Student: One aromatic residue stands out on this target: a phenylalanine on a helix, with leucines, alanines and lysines around it. What does a binder need there? The target is a BTB domain-containing protein from Rhodofomes roseus, possibly just one domain of it, and the starting binder is a minibinder of 71 residues.
Target sequence: MQRPHRTTEMSSQTGSHAADIEQAANPATDAPAPFNKPTADLILRSSDGVRFRVRKAILAEASPIFEDMFTLPAPRNSDNLAIGPPVVDMTEDSRTVHGLLRLCYPISETPIRTLDEASILLDAVRKYSMDGALNYLGQRLIVFADAEPLRVYALAIRYELQEEILKASAKGFLTYI
Starting binder sequence: MLTLEEIFSLFGSRWEKLSLEQRAAVIKELYSSLNIDISEEEIAALAKENKPSALKNLFLKAAERYKSSKS

Tutor: That residue is Phe173 of the target. In the starting model the binder's Val26, Leu55 and Phe59 all rest against it. Nearby, the binder's helix 1 covers the target's Leu166 to Leu174, while its helices 2 and 4 reach the target's Leu150 to Arg158. Every structure and every verdict here is a computed estimate of interface quality, with no experiment behind it. A variant becomes the new parent sequence only if it is predicted to be better.

Student: Characterise the effect of three swaps made together: Leu4 to Tyr, Ile7 to Trp and Phe59 to Ile.

Tutor: Predicted binding suffers badly, so the parent sequence stays. In the parent, Leu4 and Ile7 on helix 1 cover the target's Leu166, Lys167, Ala170 and Lys171. Phe59, on helix 4, touches Leu150, Tyr153 and Phe173, and its backbone hydrogen-bonds to Tyr153. The variant's model settles on no trustworthy placement, so its new contacts are unknown. Isoleucine does lack the ring of Phe59, which may matter, but the three swaps can't be separated.

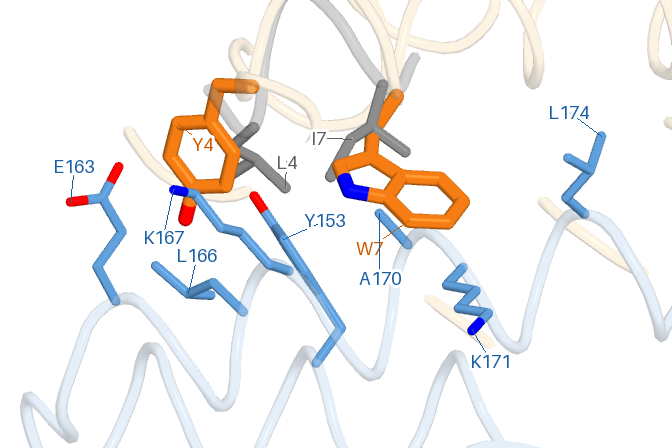
Leu4 to Tyr and Ile7 to Trp, with the old side chains in gray, the new ones in orange, and the target's Tyr153, Glu163, Leu166, Lys167, Ala170, Lys171 and Leu174 in blue. Only one of the repeated predictions is pictured each time, with dashes for its possible hydrogen bonds; the description keeps to bonds found in a majority of the models.

Student: Met1 to Ser, Asn35 to Leu and Phe59 to Pro: good idea or bad idea for predicted binding?

Tutor: Bad idea; predicted binding drops. The parent sequence is kept. Met1 only grazes the target's Lys167, and Asn35, in a loop, has no lasting contact, so Phe59 is the one swapped residue with much to lose. Proline fits poorly inside a helix, a likely problem at 59, though this trio alone can't prove it.

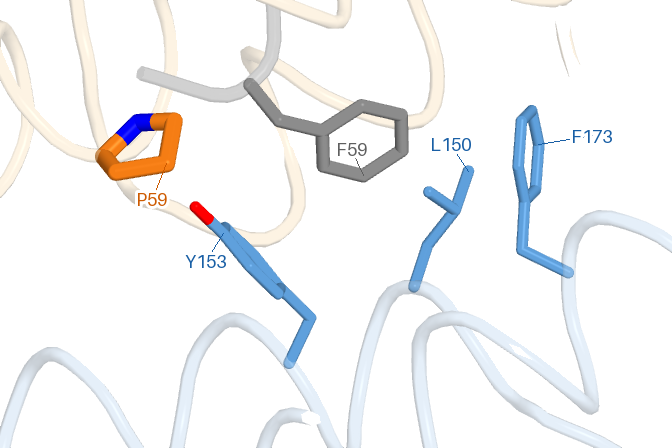
Phe59 to Pro, with the variant laid onto the parent's pose, beside the target's Leu150, Tyr153 and Phe173.

Student: Then take Phe59 to Pro by itself. A gain or a loss, in your view?

Tutor: Seemingly a loss, and a large one by the predictions; the parent sequence stands. With a single swap, the blame falls on position 59. Phe59 gives the parent its contacts with the target's Leu150, Tyr153 and Phe173, plus the backbone hydrogen bond to Tyr153. Proline has no aromatic ring and tends to disrupt helices, which probably explains the fall. No reliable pose shows what remains.

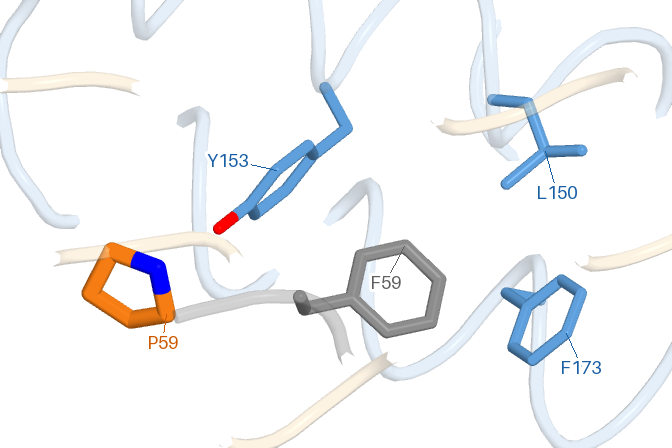
Phe59 to Pro alone, with the variant laid onto the parent's pose, near the target's Leu150, Tyr153 and Phe173.

Student: Characterise the effect of Thr3 to Ser, Leu55 to Phe and Lys70 to Ser together.

Tutor: Predicted binding suffers, and nothing is carried forward. Thr3 has only a marginal contact with the target's Lys167. On helix 4, Leu55 sits against Phe173, and Lys70 forms a salt bridge with the target's Glu160. Serine carries no charge, so that salt bridge cannot survive, which may be part of the cost. The share due to Phe55 is unknown, as the variant's pose is uncertain.

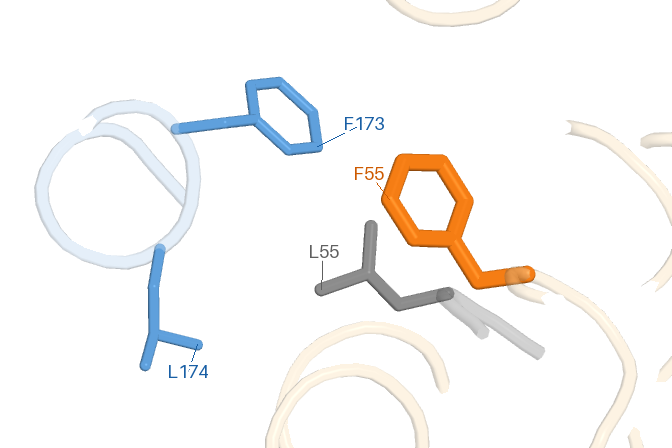
Leu55 to Phe, shown with the target's Phe173 and Leu174.

Student: Ser33 to Val, Leu55 to Val and Leu60 to Val: good idea or bad idea?

Tutor: Bad idea; predicted binding drops, and the parent sequence remains. Ser33, on helix 2, lies against the target's Arg151; Leu55 meets Phe173; Leu60 has a fleeting contact with Tyr153. Valine is smaller than leucine, so the two helix 4 swaps may leave thinner packing. The model gives no dependable interface to check that against, and no one swap can be singled out.

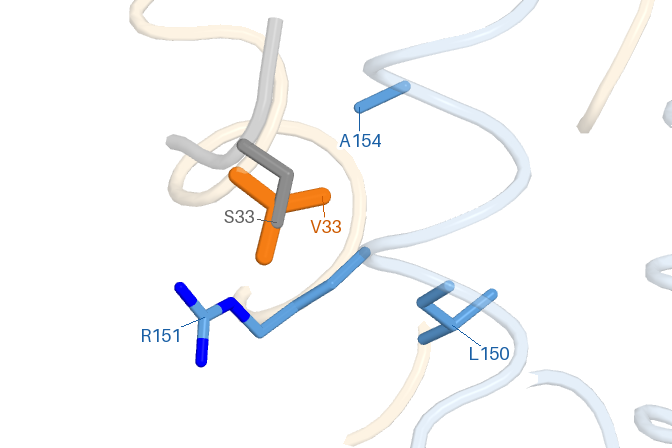
Ser33 to Val, with the target's Leu150, Arg151 and Ala154.

Student: Would you call Leu4 to Phe with Ser33 to Asp a gain or a loss?

Tutor: Seemingly a loss in predicted binding, so the parent sequence holds. Leu4 rests on the target's Leu166, and Ser33 on Arg151. An aspartate facing an arginine looks sensible on charge, so the bulkier Phe4 is the likelier suspect. That is only an inference, because the pair was modelled together and without a confident placement.

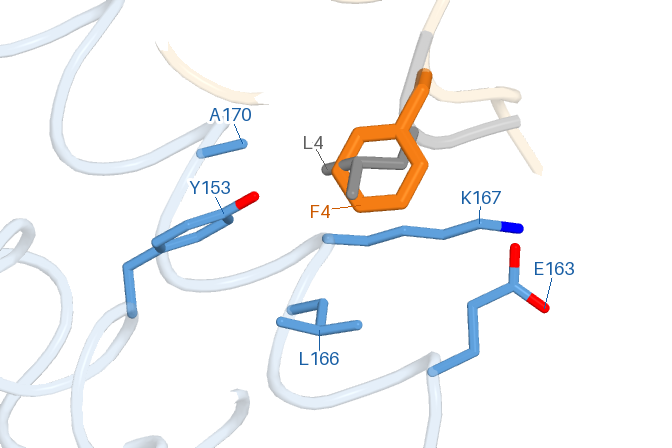
Leu4 to Phe, with the target's Tyr153, Glu163, Leu166, Lys167 and Ala170.

Student: Characterise the effect of Leu30 to Phe.

Tutor: Predicted binding suffers greatly, and the parent sequence keeps its leucine. Leu30 sits on helix 2 and packs against the target's Tyr153. As this is a lone swap, the loss belongs to it. Phenylalanine is larger and more rigid than leucine, so the space beside Tyr153 is perhaps too tight for it. The variant's own contacts can't be read with confidence.

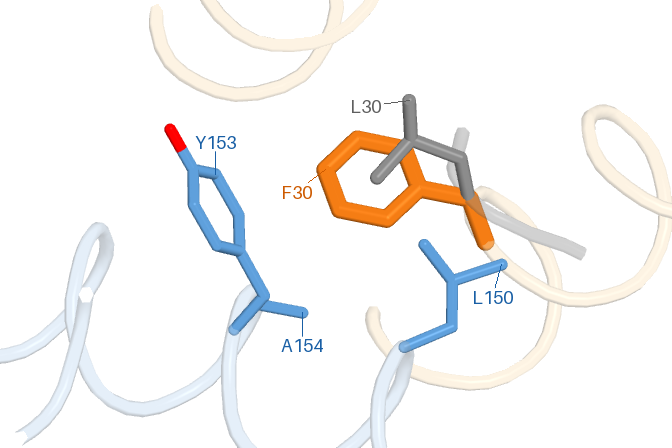
Leu30 to Phe, with the target's Leu150, Tyr153 and Ala154.

Student: Ile7 to Tyr, Leu10 to Glu and Val26 to Ile: good idea or bad idea?

Tutor: Good idea; predicted affinity rises a great deal, and all three swaps enter the new parent sequence. On helix 1, Tyr7 keeps Ala170 and Lys171 of the target, gives up Lys167 and adds Leu174. Glu10 now reaches Leu174, where Leu10 had no steady contact. Ile26, on helix 2, stays on Phe173. Leu2 loses its backbone hydrogen bond to Lys167, evidently a tolerable price. Tyrosine's mix of ring and hydroxyl may suit a patch that is part greasy, part charged, but the gain belongs to the trio.

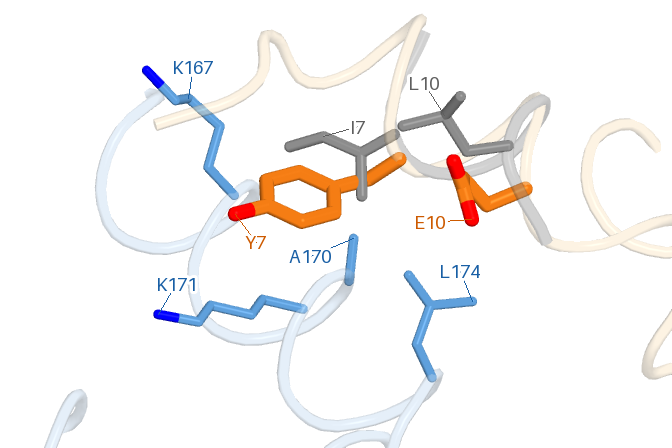
Ile7 to Tyr and Leu10 to Glu, with the target's Lys167, Ala170, Lys171 and Leu174.

Student: From that parent, is Ser33 to Asp with Asn35 to Leu a gain or a loss?

Tutor: Seemingly a gain in predicted binding, and both swaps are carried forward. Asp33 stays against the target's Arg151, now with a charge opposite to the arginine's, a plausible reason for the improvement. Leu35, in the loop after helix 2, picks up a contact with Arg158 that Asn35 lacked. How the benefit divides between them is unknown.

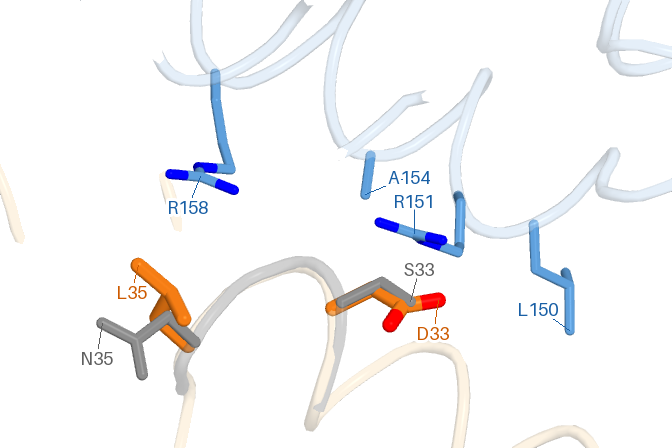
Ser33 to Asp and Asn35 to Leu, with the target's Leu150, Arg151, Ala154 and Arg158.

Student: Characterise the effect of Ile26 to Val, which restores the starting residue.

Tutor: Predicted binding suffers, so the parent sequence keeps Ile26. Both side chains pack against the target's Phe173, so the list of contacts doesn't separate them. Valine is one carbon shorter, and probably fills the space by that ring less well. This also hints that Ile26 contributed to the earlier three-swap gain.

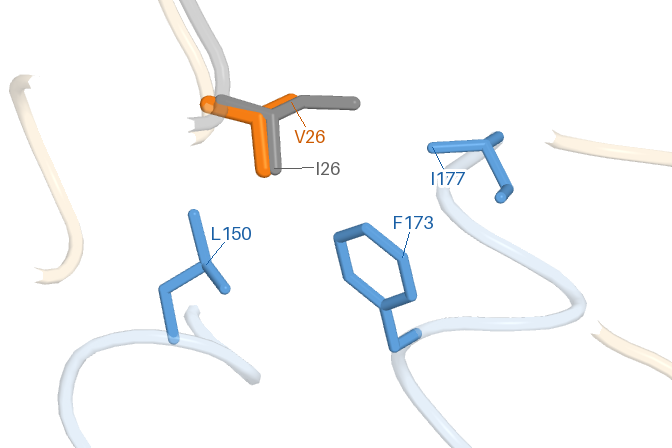
Ile26 to Val, with the target's Leu150, Phe173 and Ile177.

Student: Arg14 to Trp, Leu35 to Gln and Tyr66 to Thr: good idea or bad idea?

Tutor: Bad idea; predicted binding drops steeply, and the parent sequence is unchanged. Arg14, on helix 1, uses its side chain to hydrogen-bond to the backbone of the target's Leu174, and also packs on Leu174 and Ile177. Leu35 touches Arg158, and Tyr66, on helix 4, covers Ile157 and Arg158. Threonine is much smaller than tyrosine, so cover is probably lost there, but all three positions were disturbed and no firm pose apportions the damage.

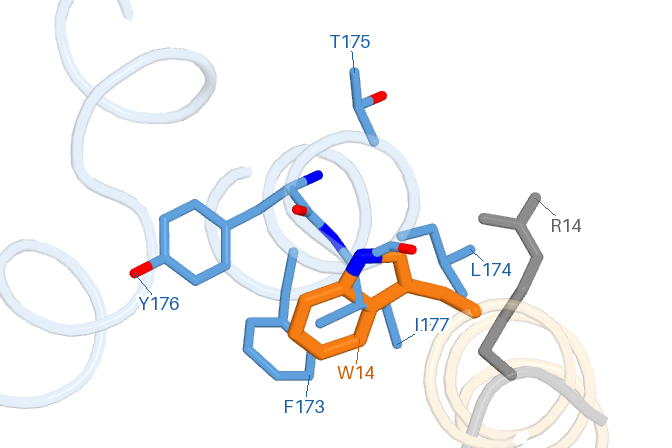
Arg14 to Trp, with the variant laid onto the parent's pose, near the target's Phe173, Leu174, Thr175, Tyr176 and Ile177.

Student: And Arg14 to His, Leu18 to Arg and Ala63 to Asp: gain or loss?

Tutor: Seemingly a heavy loss in predicted binding; the parent sequence stays. Arg14 has the contacts just described, Leu18 has no steady one, and Ala63, on helix 4, sits against the target's Ile157. A charged aspartate beside a greasy isoleucine is a likely mismatch. Histidine's part can't be isolated, and the model is unsure where this variant sits.

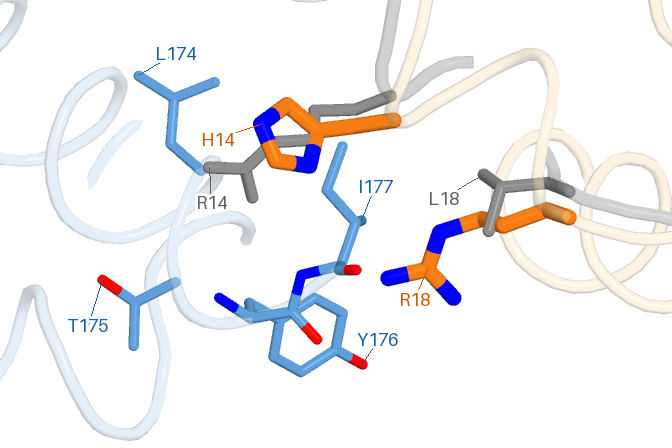
Arg14 to His and Leu18 to Arg, with the variant laid onto the parent's pose, near the target's Leu174, Thr175, Tyr176 and Ile177.

Student: Characterise the effect of Thr3 to Ser alone.

Tutor: Predicted binding improves, and Ser3 joins the parent sequence. The contacts don't explain why: in the loop before helix 1, threonine and serine alike just brush the target's Lys167.

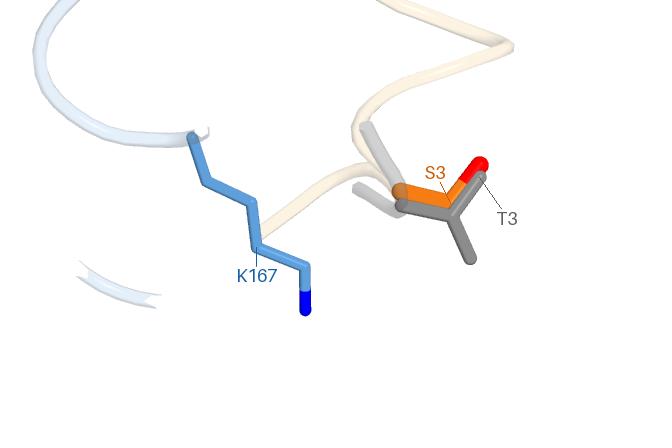
Thr3 to Ser, with the target's Lys167.

Student: Ser39 to Pro, Phe59 to Pro and Leu60 to Asp: good idea or bad idea?

Tutor: Bad idea; predicted binding drops, and the parent sequence is retained. This time the pose is readable. Pro59 keeps Tyr153 and meets Ile157, but loses the target's Leu150 and Phe173 along with the backbone hydrogen bond. Asp60 loses a faint touch on Tyr153, and position 39 contacts nothing either way. Elsewhere Phe8 gains Tyr153 and Phe173, while Asp33 lets go of Arg151. The missing ring at 59 is the likeliest cause, though the swaps came together.

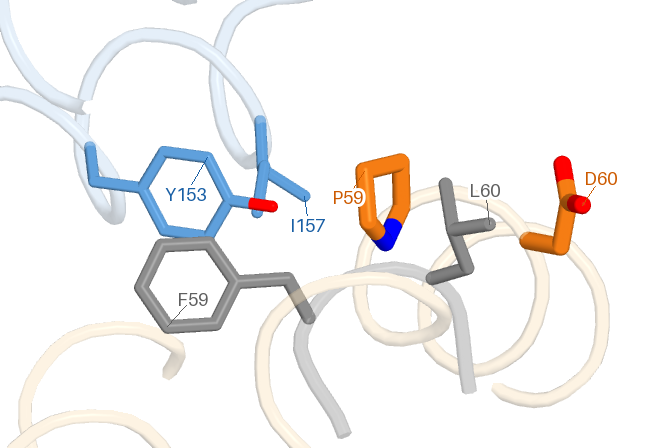
Phe59 to Pro and Leu60 to Asp, with the old binder laid onto the new pose, near the target's Tyr153 and Ile157.

Student: Is Lys51 to Ser a gain or a loss?

Tutor: Seemingly neither; a wash in the predictions, so the parent sequence stays as it is. Position 51 lies in a loop with no steady target contact before or after, which fits the flat result.

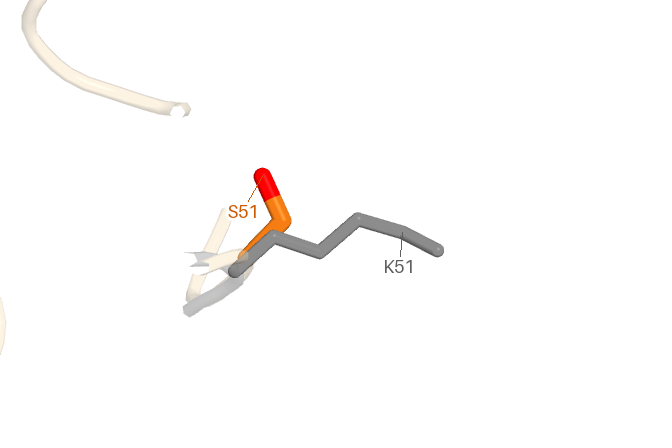
Lys51 to Ser, with no target residue close enough to be drawn.

Student: Characterise the effect of Phe59 to Pro alone in this improved parent.

Tutor: Predicted binding suffers severely, and Phe59 stays. The parent still relies on it for Leu150, Tyr153 and Phe173 of the target, and for the backbone hydrogen bond to Tyr153. The swaps gained since the start don't rescue proline, presumably because it still removes the ring and strains the helix. The new pose is too uncertain to describe.

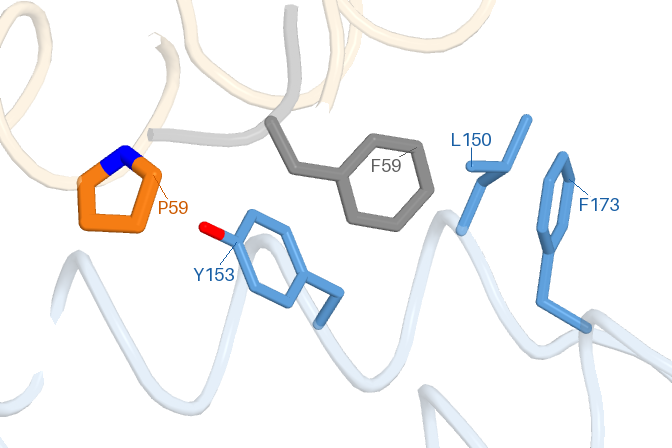
Phe59 to Pro in the improved parent, with the variant laid onto the parent's pose, near the target's Leu150, Tyr153 and Phe173.

Student: Glu29 to Lys with Phe59 to Pro: good idea or bad idea?

Tutor: Bad idea; predicted binding drops sharply, and the parent sequence is kept. Lys29, on helix 2, moves from the target's Leu150 to Tyr176, while Pro59 holds only Tyr153. Leu30, Asp33 and Leu35 also lose Tyr153, Arg151 and Arg158 respectively. Proline's poor fit in a helix probably weighs most, given its record alone, but Lys29's share is unresolved.

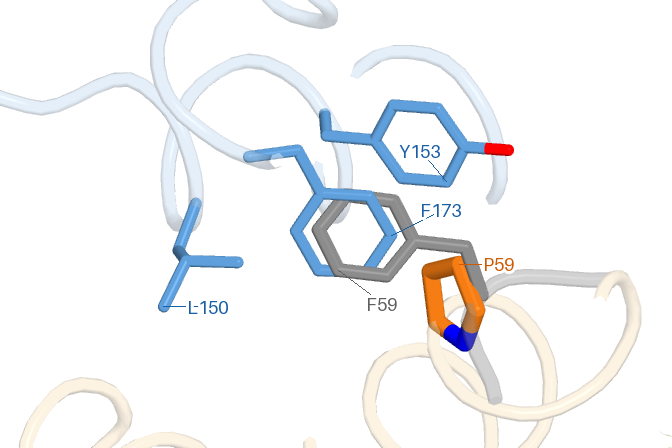
Phe59 to Pro from the variant that also carries Glu29 to Lys, with the target's Leu150, Tyr153 and Phe173.

Student: So which sequence comes out best?

Tutor: The parent sequence with Ser3, Tyr7, Glu10, Ile26, Asp33 and Leu35, predicted to be far better than the start.
Final binder sequence: MLSLEEYFSEFGSRWEKLSLEQRAAIIKELYSDLLIDISEEEIAALAKENKPSALKNLFLKAAERYKSSKS

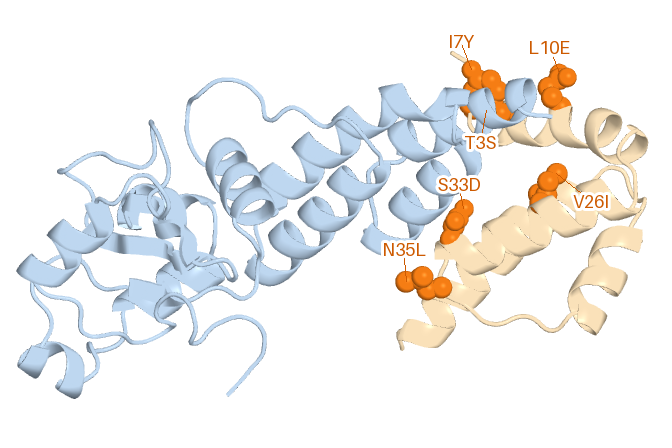
The whole final complex, with the target in pale blue, the binder in pale orange, and the side chains that differ from the start as orange spheres.

Student: What does this target want from a binder, then?

Tutor: Above all, the predictions favor an aromatic side chain at 59, set against the target's Leu150, Tyr153 and Phe173. Proline there does badly alone in both parents, and also in company. Beside it, position 26 favors isoleucine over valine against Phe173, and position 30 favors leucine over phenylalanine against Tyr153; both rest on lone swaps.

Other lessons are softer, because swaps came together. Tyr7 and Glu10 look good near Ala170, Lys171 and Leu174, as do Asp33 by Arg151 and Leu35 by Arg158. Keeping Leu4, Arg14, Leu55, Ala63 and Tyr66 seems prudent, since every variant that changes one of them is predicted to be worse. Ser3 helps for no visible reason, and position 51 tolerates serine. Avoid proline within helix 4 at 59 and extra bulk at 30, and be wary of placing a charge at 63, against Ile157.